Engineer: The target is the lysozyme inhibitor LprI-like N-terminal domain-containing protein from Brevundimonas.

Target sequence: MIALFAATALSFAQADPEIQAQMTPVYLQCMAAAGRVPERRLACMTAETERQDHRLNVVYRRMRTAASPEDRIELRDMERAWIQMRDSYCAADRARAGAGSRAAVAFADCYLAETIERRVWLEHRGN

Starting minibinder sequence: MSYLSEKFRKKRFAKRLKSLAEVYQSKLSSGDVEEAEEFFEKQSGNFAKVYSLEFGIPRKKARKLVKKEFSKALSNLDKEKLEEVYKR

Predicted complex (target, then binder):
């Protein structure tokens, strides 16, 4: 029992709890089944990113539809800035992890977290 | 209702700026000074836009804050090595 709680606590200490709270049960089950196999973890992250990105695009399209022409330009400029920020930041995470599957997982993990954070922000503030 | 707190979002923003400072320093260390400056100006602009909207402050003030936080992140890295390369 102590070893299981300690392992869970260590895993929890490395995660962003507020981001993790936004992940789907499907993703959590996928990662548990993947264990430490990088290719399987990457597949889980990719699938979750698609789910989160779909939801992000729904809210973004809704905001664009409701916006004035001037506000649509501003929304586009903001989203472009966010995309560039995300890509630059996650590329840095990939570079820090080195090469191969470890770097791919680092990028995918960063990309997923960024996608979740943006999705939640837009859903909360885009009304 | 589930959402991300402002405190958490500010912490994430600071983390991203630190990562940018590391990339900037890496480019300086490689002798790519012009590339480092282009990177800094581009990303500080992107960050200012995002910061301004997310935290409800004027774009000009956001840019000033981003540059200040970036400088602070650099001072927490190898400042002696950075000053040698960057001061010129």
């Amino acid at each position: 029992m102590i070893a299981l709680f300690a392992a869970t606590a260590l895993s929890f200490a490395q995660a962003d709890p507020e981001i993790q709270a936004q992940m789907t049960p499907v993703y959590l089950q996928c990662m548990a089944a993947a264990g430490r196999v990088p290719e399987r973890r990457l597949a889980c992250m990719t699938a979750e990113t698609e789910r989160q990105d779909h939801r992000l695009n729904v809210v973004y399209r809704r905001m664009r539809t409701a916006a004035s022409p001037e506000d649509r330009i501003e929304l586009r400029d903001m989203e472009r800035a966010w995309i560039q920020m995300r890509d630059s930041y996650c590329a840095a995470d990939r570079a820090r992890a080195g090469a191969g599957s470890r770097a791919a997982v680092a990028f995918a993990d960063c990309y997923l977290a960024e996608t979740i954070e943006r999705r939640v922000w837009l859903e909360h503030r885009g009304n | 209702m589930s959402y991300l707190s402002e405190k958490f979002r500010k912490k994430r923003f600071a983390k991203r700026l630190k990562s940018l400072a590391e990339v900037y320093q890496s480019k300086l260390s490689s002798g790519d000074v012009e590339e480092a400056e282009e990177f800094f100006e581009k990303q500080s602009g992107n960050f200012a836009k995002v910061y301004s909207l997310e935290f409800g402050i004027p774009r000009k003030k956001a840019r000033k804050l981003v540059k200040k936080e970036f400088s602070k992140a650099l001072s927490n890295l190898d400042k002696e090595k950075l000053e040698e390369v960057y001061k010129r």

Analyst: All structures and binding outcomes here are computed predictions, not laboratory measurements.

Engineer: Round 1 changes the binder with F13H, K15L and F47R. F13 and F47 rest against target M85, while K15 grazes target Y89. Is the result predicted to be stickier?

Analyst: No, less sticky, so the starting sequence remains the working design. H13 and L15 find no lasting contact, while R47 stays on M85 and hydrogen-bonds to Y89. Stripping nonpolar cover from the methionine may hurt, though the changes cannot be separated.

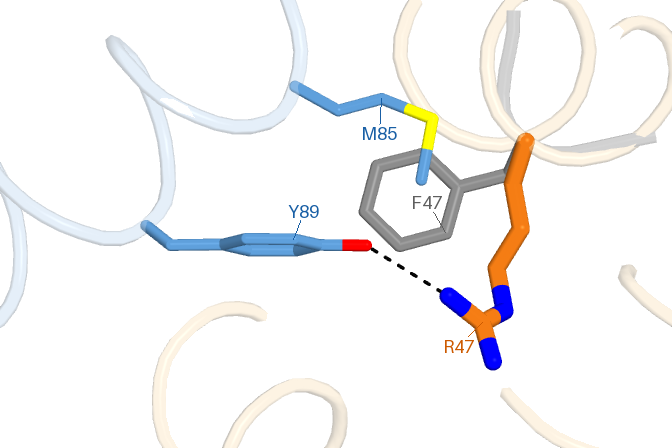
F47R near target M85 and Y89, with the old side chain gray, the new one orange and target residues blue. Here and below, any dashes link polar atoms that lie close in one sampled model; only those that persist from model to model count as bonds in the text.

Engineer: Round 2 tries E22Q and F47I. E22 in the binder's first helix forms a salt bridge with target R96, and F47 in the second touches target M85. Weaker or stronger?

Analyst: Stronger, by prediction, and both changes enter the working design. Q22 hydrogen-bonds to R96, I47 keeps the M85 contact, and binder Q43 gains a hydrogen bond to target S88. Isoleucine may fit the methionine better, but either change could be responsible.

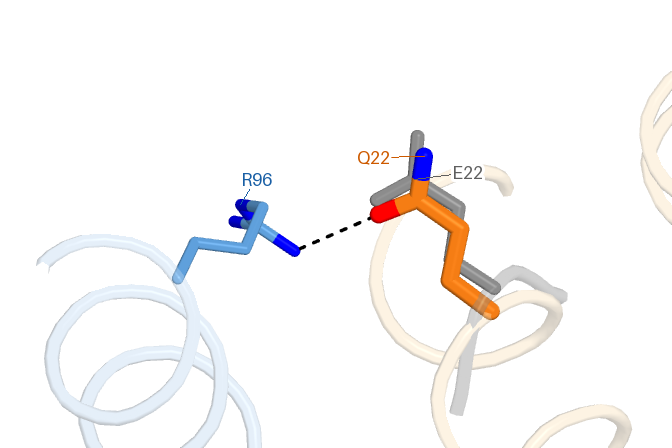
E22Q beside target R96.

Engineer: Round 3 is L20F alone. This first-helix leucine lies against target S88. Where does the variant land relative to the working design?

Analyst: Above it in predicted binding, so F20 is kept. It reaches target M85 and Y89 as well as S88, although binder V23 loses its packing against target A92. The larger ring probably covers this largely nonpolar patch more fully.

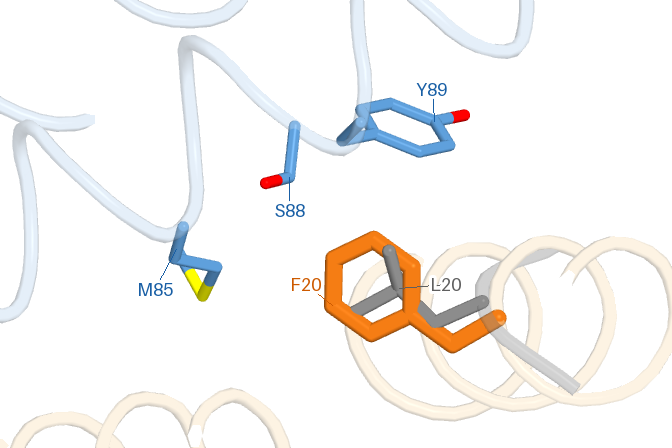
L20F with target M85, S88 and Y89.

Engineer: Round 4 combines Y3F, V23L and R59Y. Y3, in the binder's opening loop, leans on target H124, V23 brushes target A92, and third-helix R59 pairs with target E74. Would it bind less well?

Analyst: Yes, it is expected to, and the changes are dropped. F3 stays on H124 and L23 settles against A92, but Y59 has no stable partner. The missing salt bridge or the lost hydroxyl at position 3 could contribute.

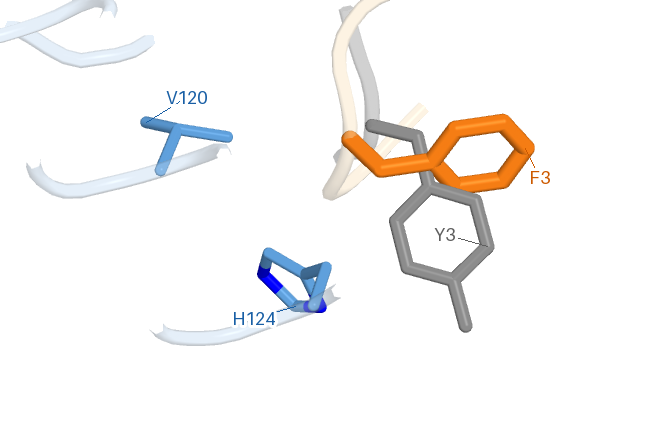
Y3F near target V120 and H124.

Engineer: Round 5 brings Y3E, R16L and K49F. Y3 touches target H124. R16 lies across target M85 and Y89 and forms salt bridges with E114 and E117, while K49 rests on target M78 and A81. Improvement or liability?

Analyst: A predicted liability, so none is kept. E3 holds H124, and F49 shifts to target E74, D77 and M78. L16 retains the packing but cannot pair with the glutamates, a plausible cost, as is putting the ring of F49 beside acids.

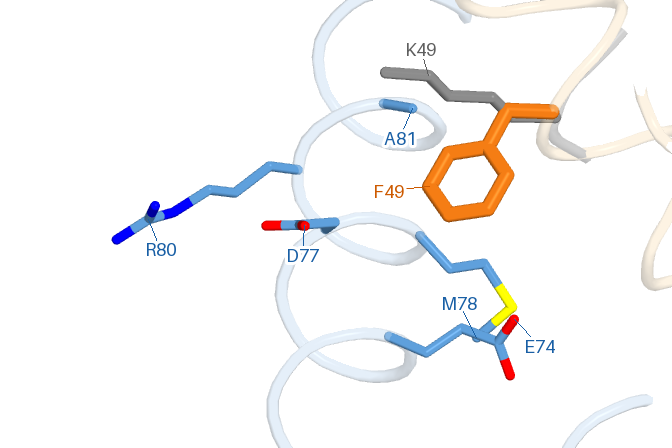
K49F with target E74, D77, M78, R80 and A81.

Engineer: Round 6 tests Y3D, S5N and E54N. Y3 contacts target H124, and S5 hydrogen-bonds to target E18, including through the backbone. E54 sits on target W121, near the like charge of E117. Do these make the binder stickier?

Analyst: No, it is modelled as far less sticky, and we discard it. N54 still meets W121, and N5 bonds to E18, but the backbone bond disappears. D3 leaves H124, and binder L4 leaves target V120. A loosened opening loop may outweigh any relief from charge repulsion.

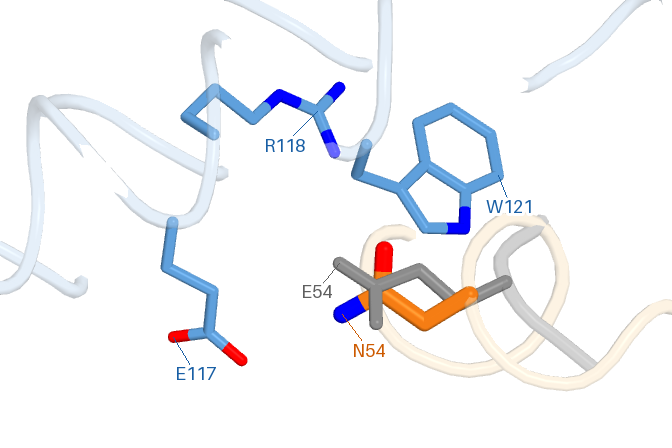
E54N near target E117, R118 and W121.

Engineer: Round 7 is just V50N. This second-helix valine nestles against target A81, W82 and M85. Weaker or stronger?

Analyst: Much weaker in the prediction, so valine stays. N50 touches M85 and hydrogen-bonds to the A81 backbone, but loses W82. Burying an amide among nonpolar groups probably costs more in shed water than that bond repays.

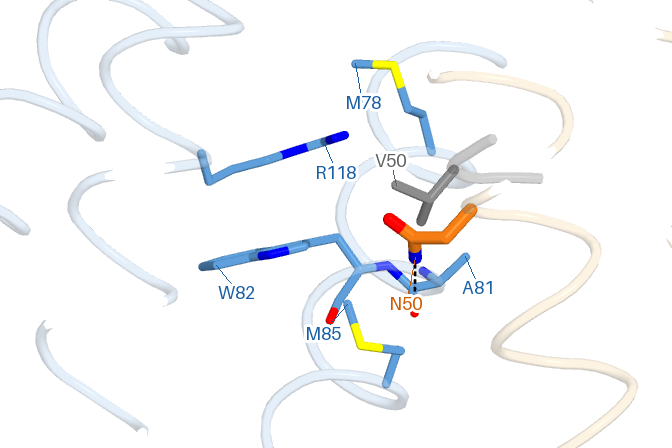
V50N among target M78, A81, W82, M85 and R118.

Engineer: Round 8 makes F39Y, at a second-helix position that only skims target S88. Where does it land?

Analyst: On par in computed binding, and F39 remains. Tyrosine also just skims S88, while binder Q43 loses its packing there. This peripheral spot seems indifferent to the hydroxyl.

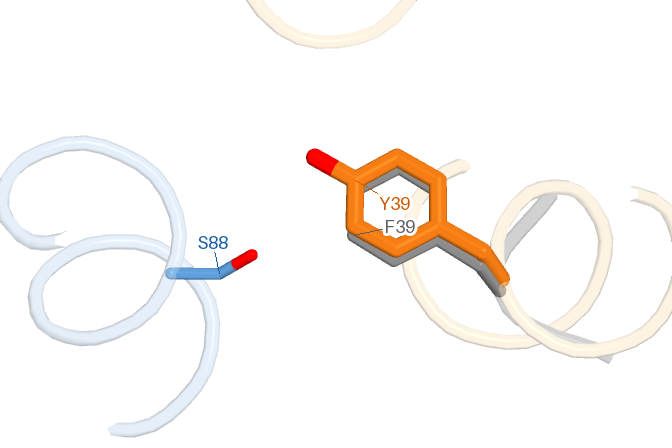
F39Y beside target S88.

Engineer: Round 9 has Y3N, L4A and V50R. On the target, Y3 touches H124, L4 touches E18, E117 and V120, and V50 touches A81, W82 and M85. Would this bind less well than the working design?

Analyst: Yes, far less well by prediction, and it is set aside. No reliable bound arrangement emerges, so new contacts cannot be described. Arginine in the valine's nonpolar site is a suspect, given V50N, but the smaller loop residues could matter too.

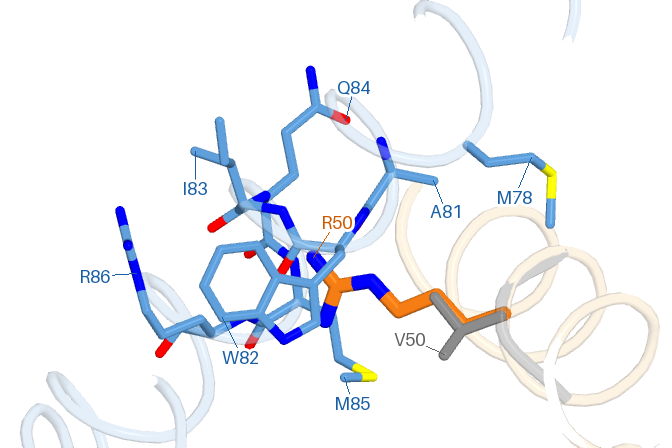
V50R laid onto the earlier design's pose, near target M78, A81, W82 and M85.

Engineer: Round 10 pairs K49I with E54V. K49 lies on target M78 and A81, and E54 on target W121, close to E117. Do they help binding or harm it?

Analyst: Neither, as modelled, so the working design stands. I49 and V54 preserve the same packing, suggesting that these contacts need no charge. Removing the acid near E117 brings no evident gain in this pairing.

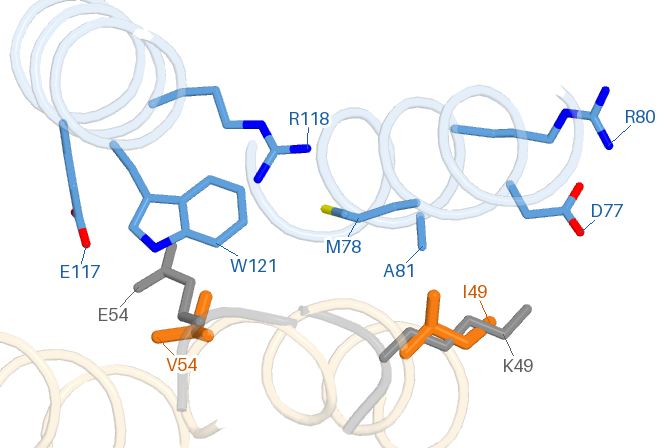
K49I and E54V near target M78, A81, E117 and W121.

Engineer: Round 11 uses R12A and F20L. First-helix R12 forms salt bridges with target D16, E114 and E117, and F20 covers target M85, S88 and Y89. Is this stickier?

Analyst: No, it is predicted to be far less sticky and is not adopted. A12 has no lasting contact, and L20 keeps S88 and Y89 but misses M85. Undoing round 3 probably explains part of the drop, and abandoning the acidic cluster likely adds to it.

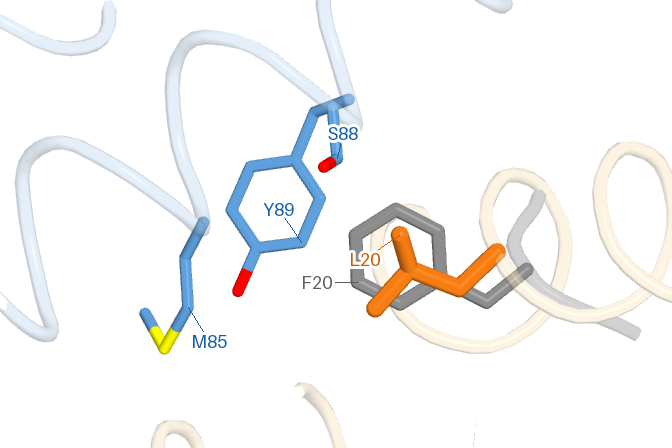
F20L with target M85, S88 and Y89.

Engineer: Round 12 introduces I47A, E54D and R59I. I47 touches target M85, E54 touches target W121, and R59 pairs with target E74. Weaker or stronger?

Analyst: Neither, in the prediction, so nothing carries forward. A47 still reaches M85, and D54 stays on W121, hydrogen-bonds to it and forms a salt bridge with target R118. I59 loses E74, and the binder's loop loses H124 and its backbone bond to target E18. Gains and losses may cancel.

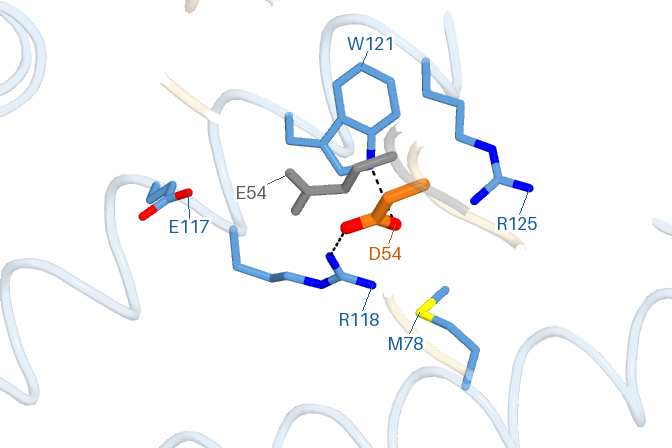
E54D near target E117, R118 and W121.

Engineer: Round 13 applies Y3H, L53E and K81G. Y3 rests on target H124, second-helix L53 on target M78 and W121, and third-helix K81 has no regular target contact. Where does this variant land?

Analyst: Above the working design in predicted binding, and it takes over with all its changes. H3 adds a hydrogen bond to H124 while still packing there. E53 keeps M78 and W121 and gains a salt bridge with target R118, while G81 stays out of contact. Adding polar partners while retaining this packing may explain the gain, but no change is isolated.

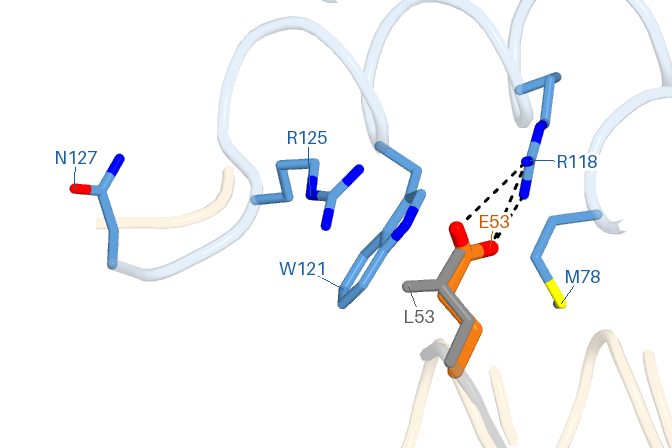
L53E with target M78, R118 and W121.

Engineer: Round 14 offers S2V and F8T. S2 brushes target H124, and first-helix F8 spreads over target D16, E18, I19 and E117. Would it bind less well?

Analyst: No, about as well by computation, and the working design is unchanged. V2 only grazes target V120, H124 and N127. T8 keeps D16 and E18 and hydrogen-bonds to the latter, while binder L4 picks up I19 and binder R12 pairs with D16. These may compensate for the missing ring.

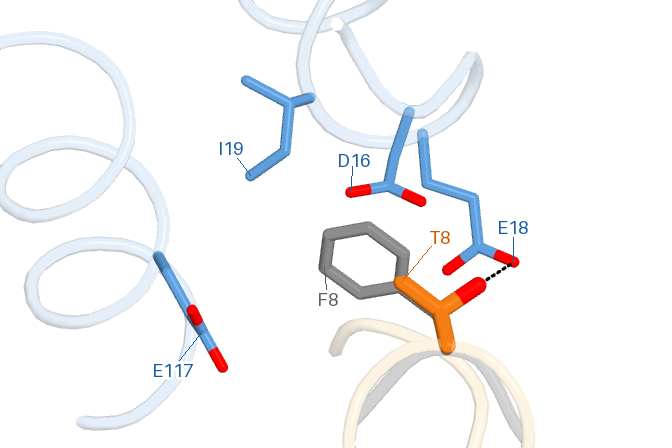
F8T near target D16, E18, I19 and E117.

Engineer: Round 15 groups S5H, F8N and Q22Y. S5 hydrogen-bonds to target E18, F8 covers the patch around it, and Q22 hydrogen-bonds to target R96. Improvement or liability?

Analyst: A liability in the model, so they are dropped. H5 keeps just the backbone bond and packs against E18, N8 touches and bonds to E18 only, and Y22 lies on R96 without a hydrogen bond. Binder R12 gains target D16 and E18 but loses E114. The lost side-chain bonds at positions 5 and 22 may contribute.

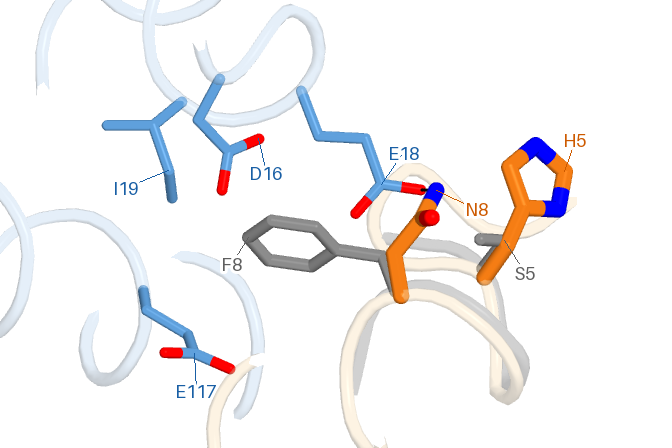
F8N and S5H near target D16, E18, I19 and E117.

Engineer: Round 16 puts F39Y and E54V together. F39 skims target S88, and E54 lies on target W121 near E117. Does that make the binder stickier?

Analyst: No, it is expected to be about equally sticky, and neither is retained. Y39 now hydrogen-bonds to S88, and V54 stays on W121. An exposed hydrogen bond may simply replace one with water.

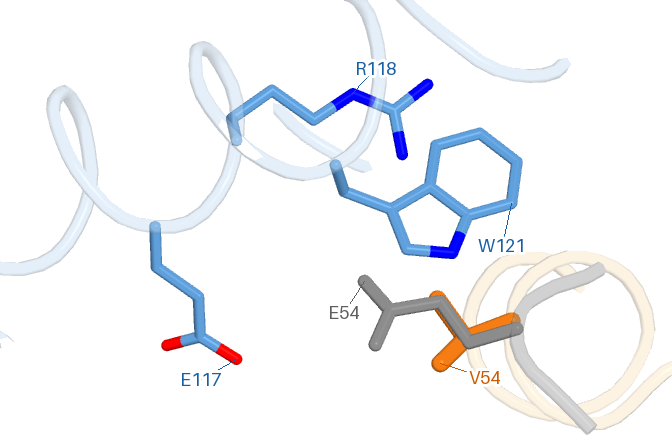
E54V near target E117, R118 and W121.

Engineer: Round 17 makes R16L and S19Q. R16 lies on target M85 and Y89 and pairs with E114 and E117. Binder S19 touches target Y89 and hydrogen-bonds to target R96. Weaker or stronger?

Analyst: Far weaker by prediction, so both are rejected. L16 hardly reaches M85, and Q19 stays on Y89 but bonds to E114 instead of R96. Both variants containing R16L fare worse, suggesting that arginine matters here, though it is never changed alone.

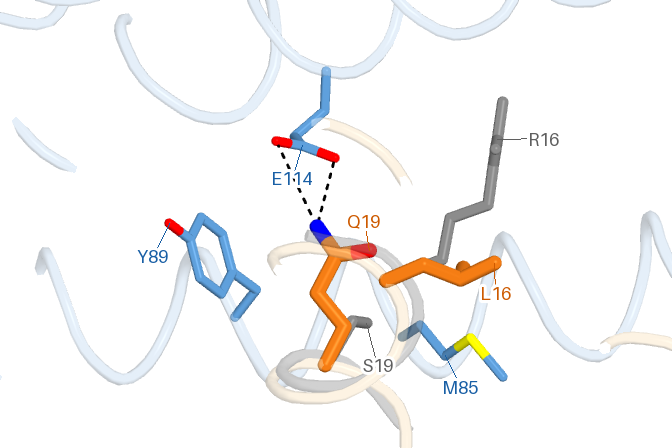
R16L and S19Q near target M85, Y89 and E114, with the old binder laid onto the new pose.

Engineer: Which design is best overall?

Analyst: The one from round 13, carrying Y3H, L20F, E22Q, F47I, L53E and K81G. It is predicted to bind far better than the start, with a confidently modelled interface.

Final sequence: MSHLSEKFRKKRFAKRLKSFAQVYQSKLSSGDVEEAEEFFEKQSGNIAKVYSEEFGIPRKKARKLVKKEFSKALSNLDKEGLEEVYKR

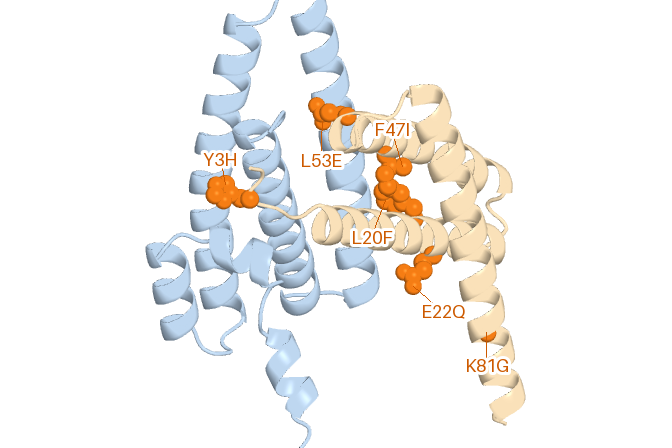
The final complex, with the target pale blue, the binder pale orange and side chains that differ from the start as orange spheres.

Engineer: What does this target want from a binder?

Analyst: The predictions favor nonpolar cover around target W82, M85 and Y89. Single changes support phenylalanine at binder position 20 and valine at 50, with I47 alongside. Grouped changes point to arginines at binder positions 12 and 16, facing target E114 and E117.

Around that core, the favored design uses L4 to pack on target V120, S5 to bond to target E18 and H3 to bond to target H124. Binder S19 and Q22 bond to target R96, and binder E53 pairs with target R118. Binder positions 39, 49 and 54 appear more tolerant.

The predictions argue against polar or charged residues at binder position 50, shrinking F20, removing either arginine, and stripping the opening loop of its contacts.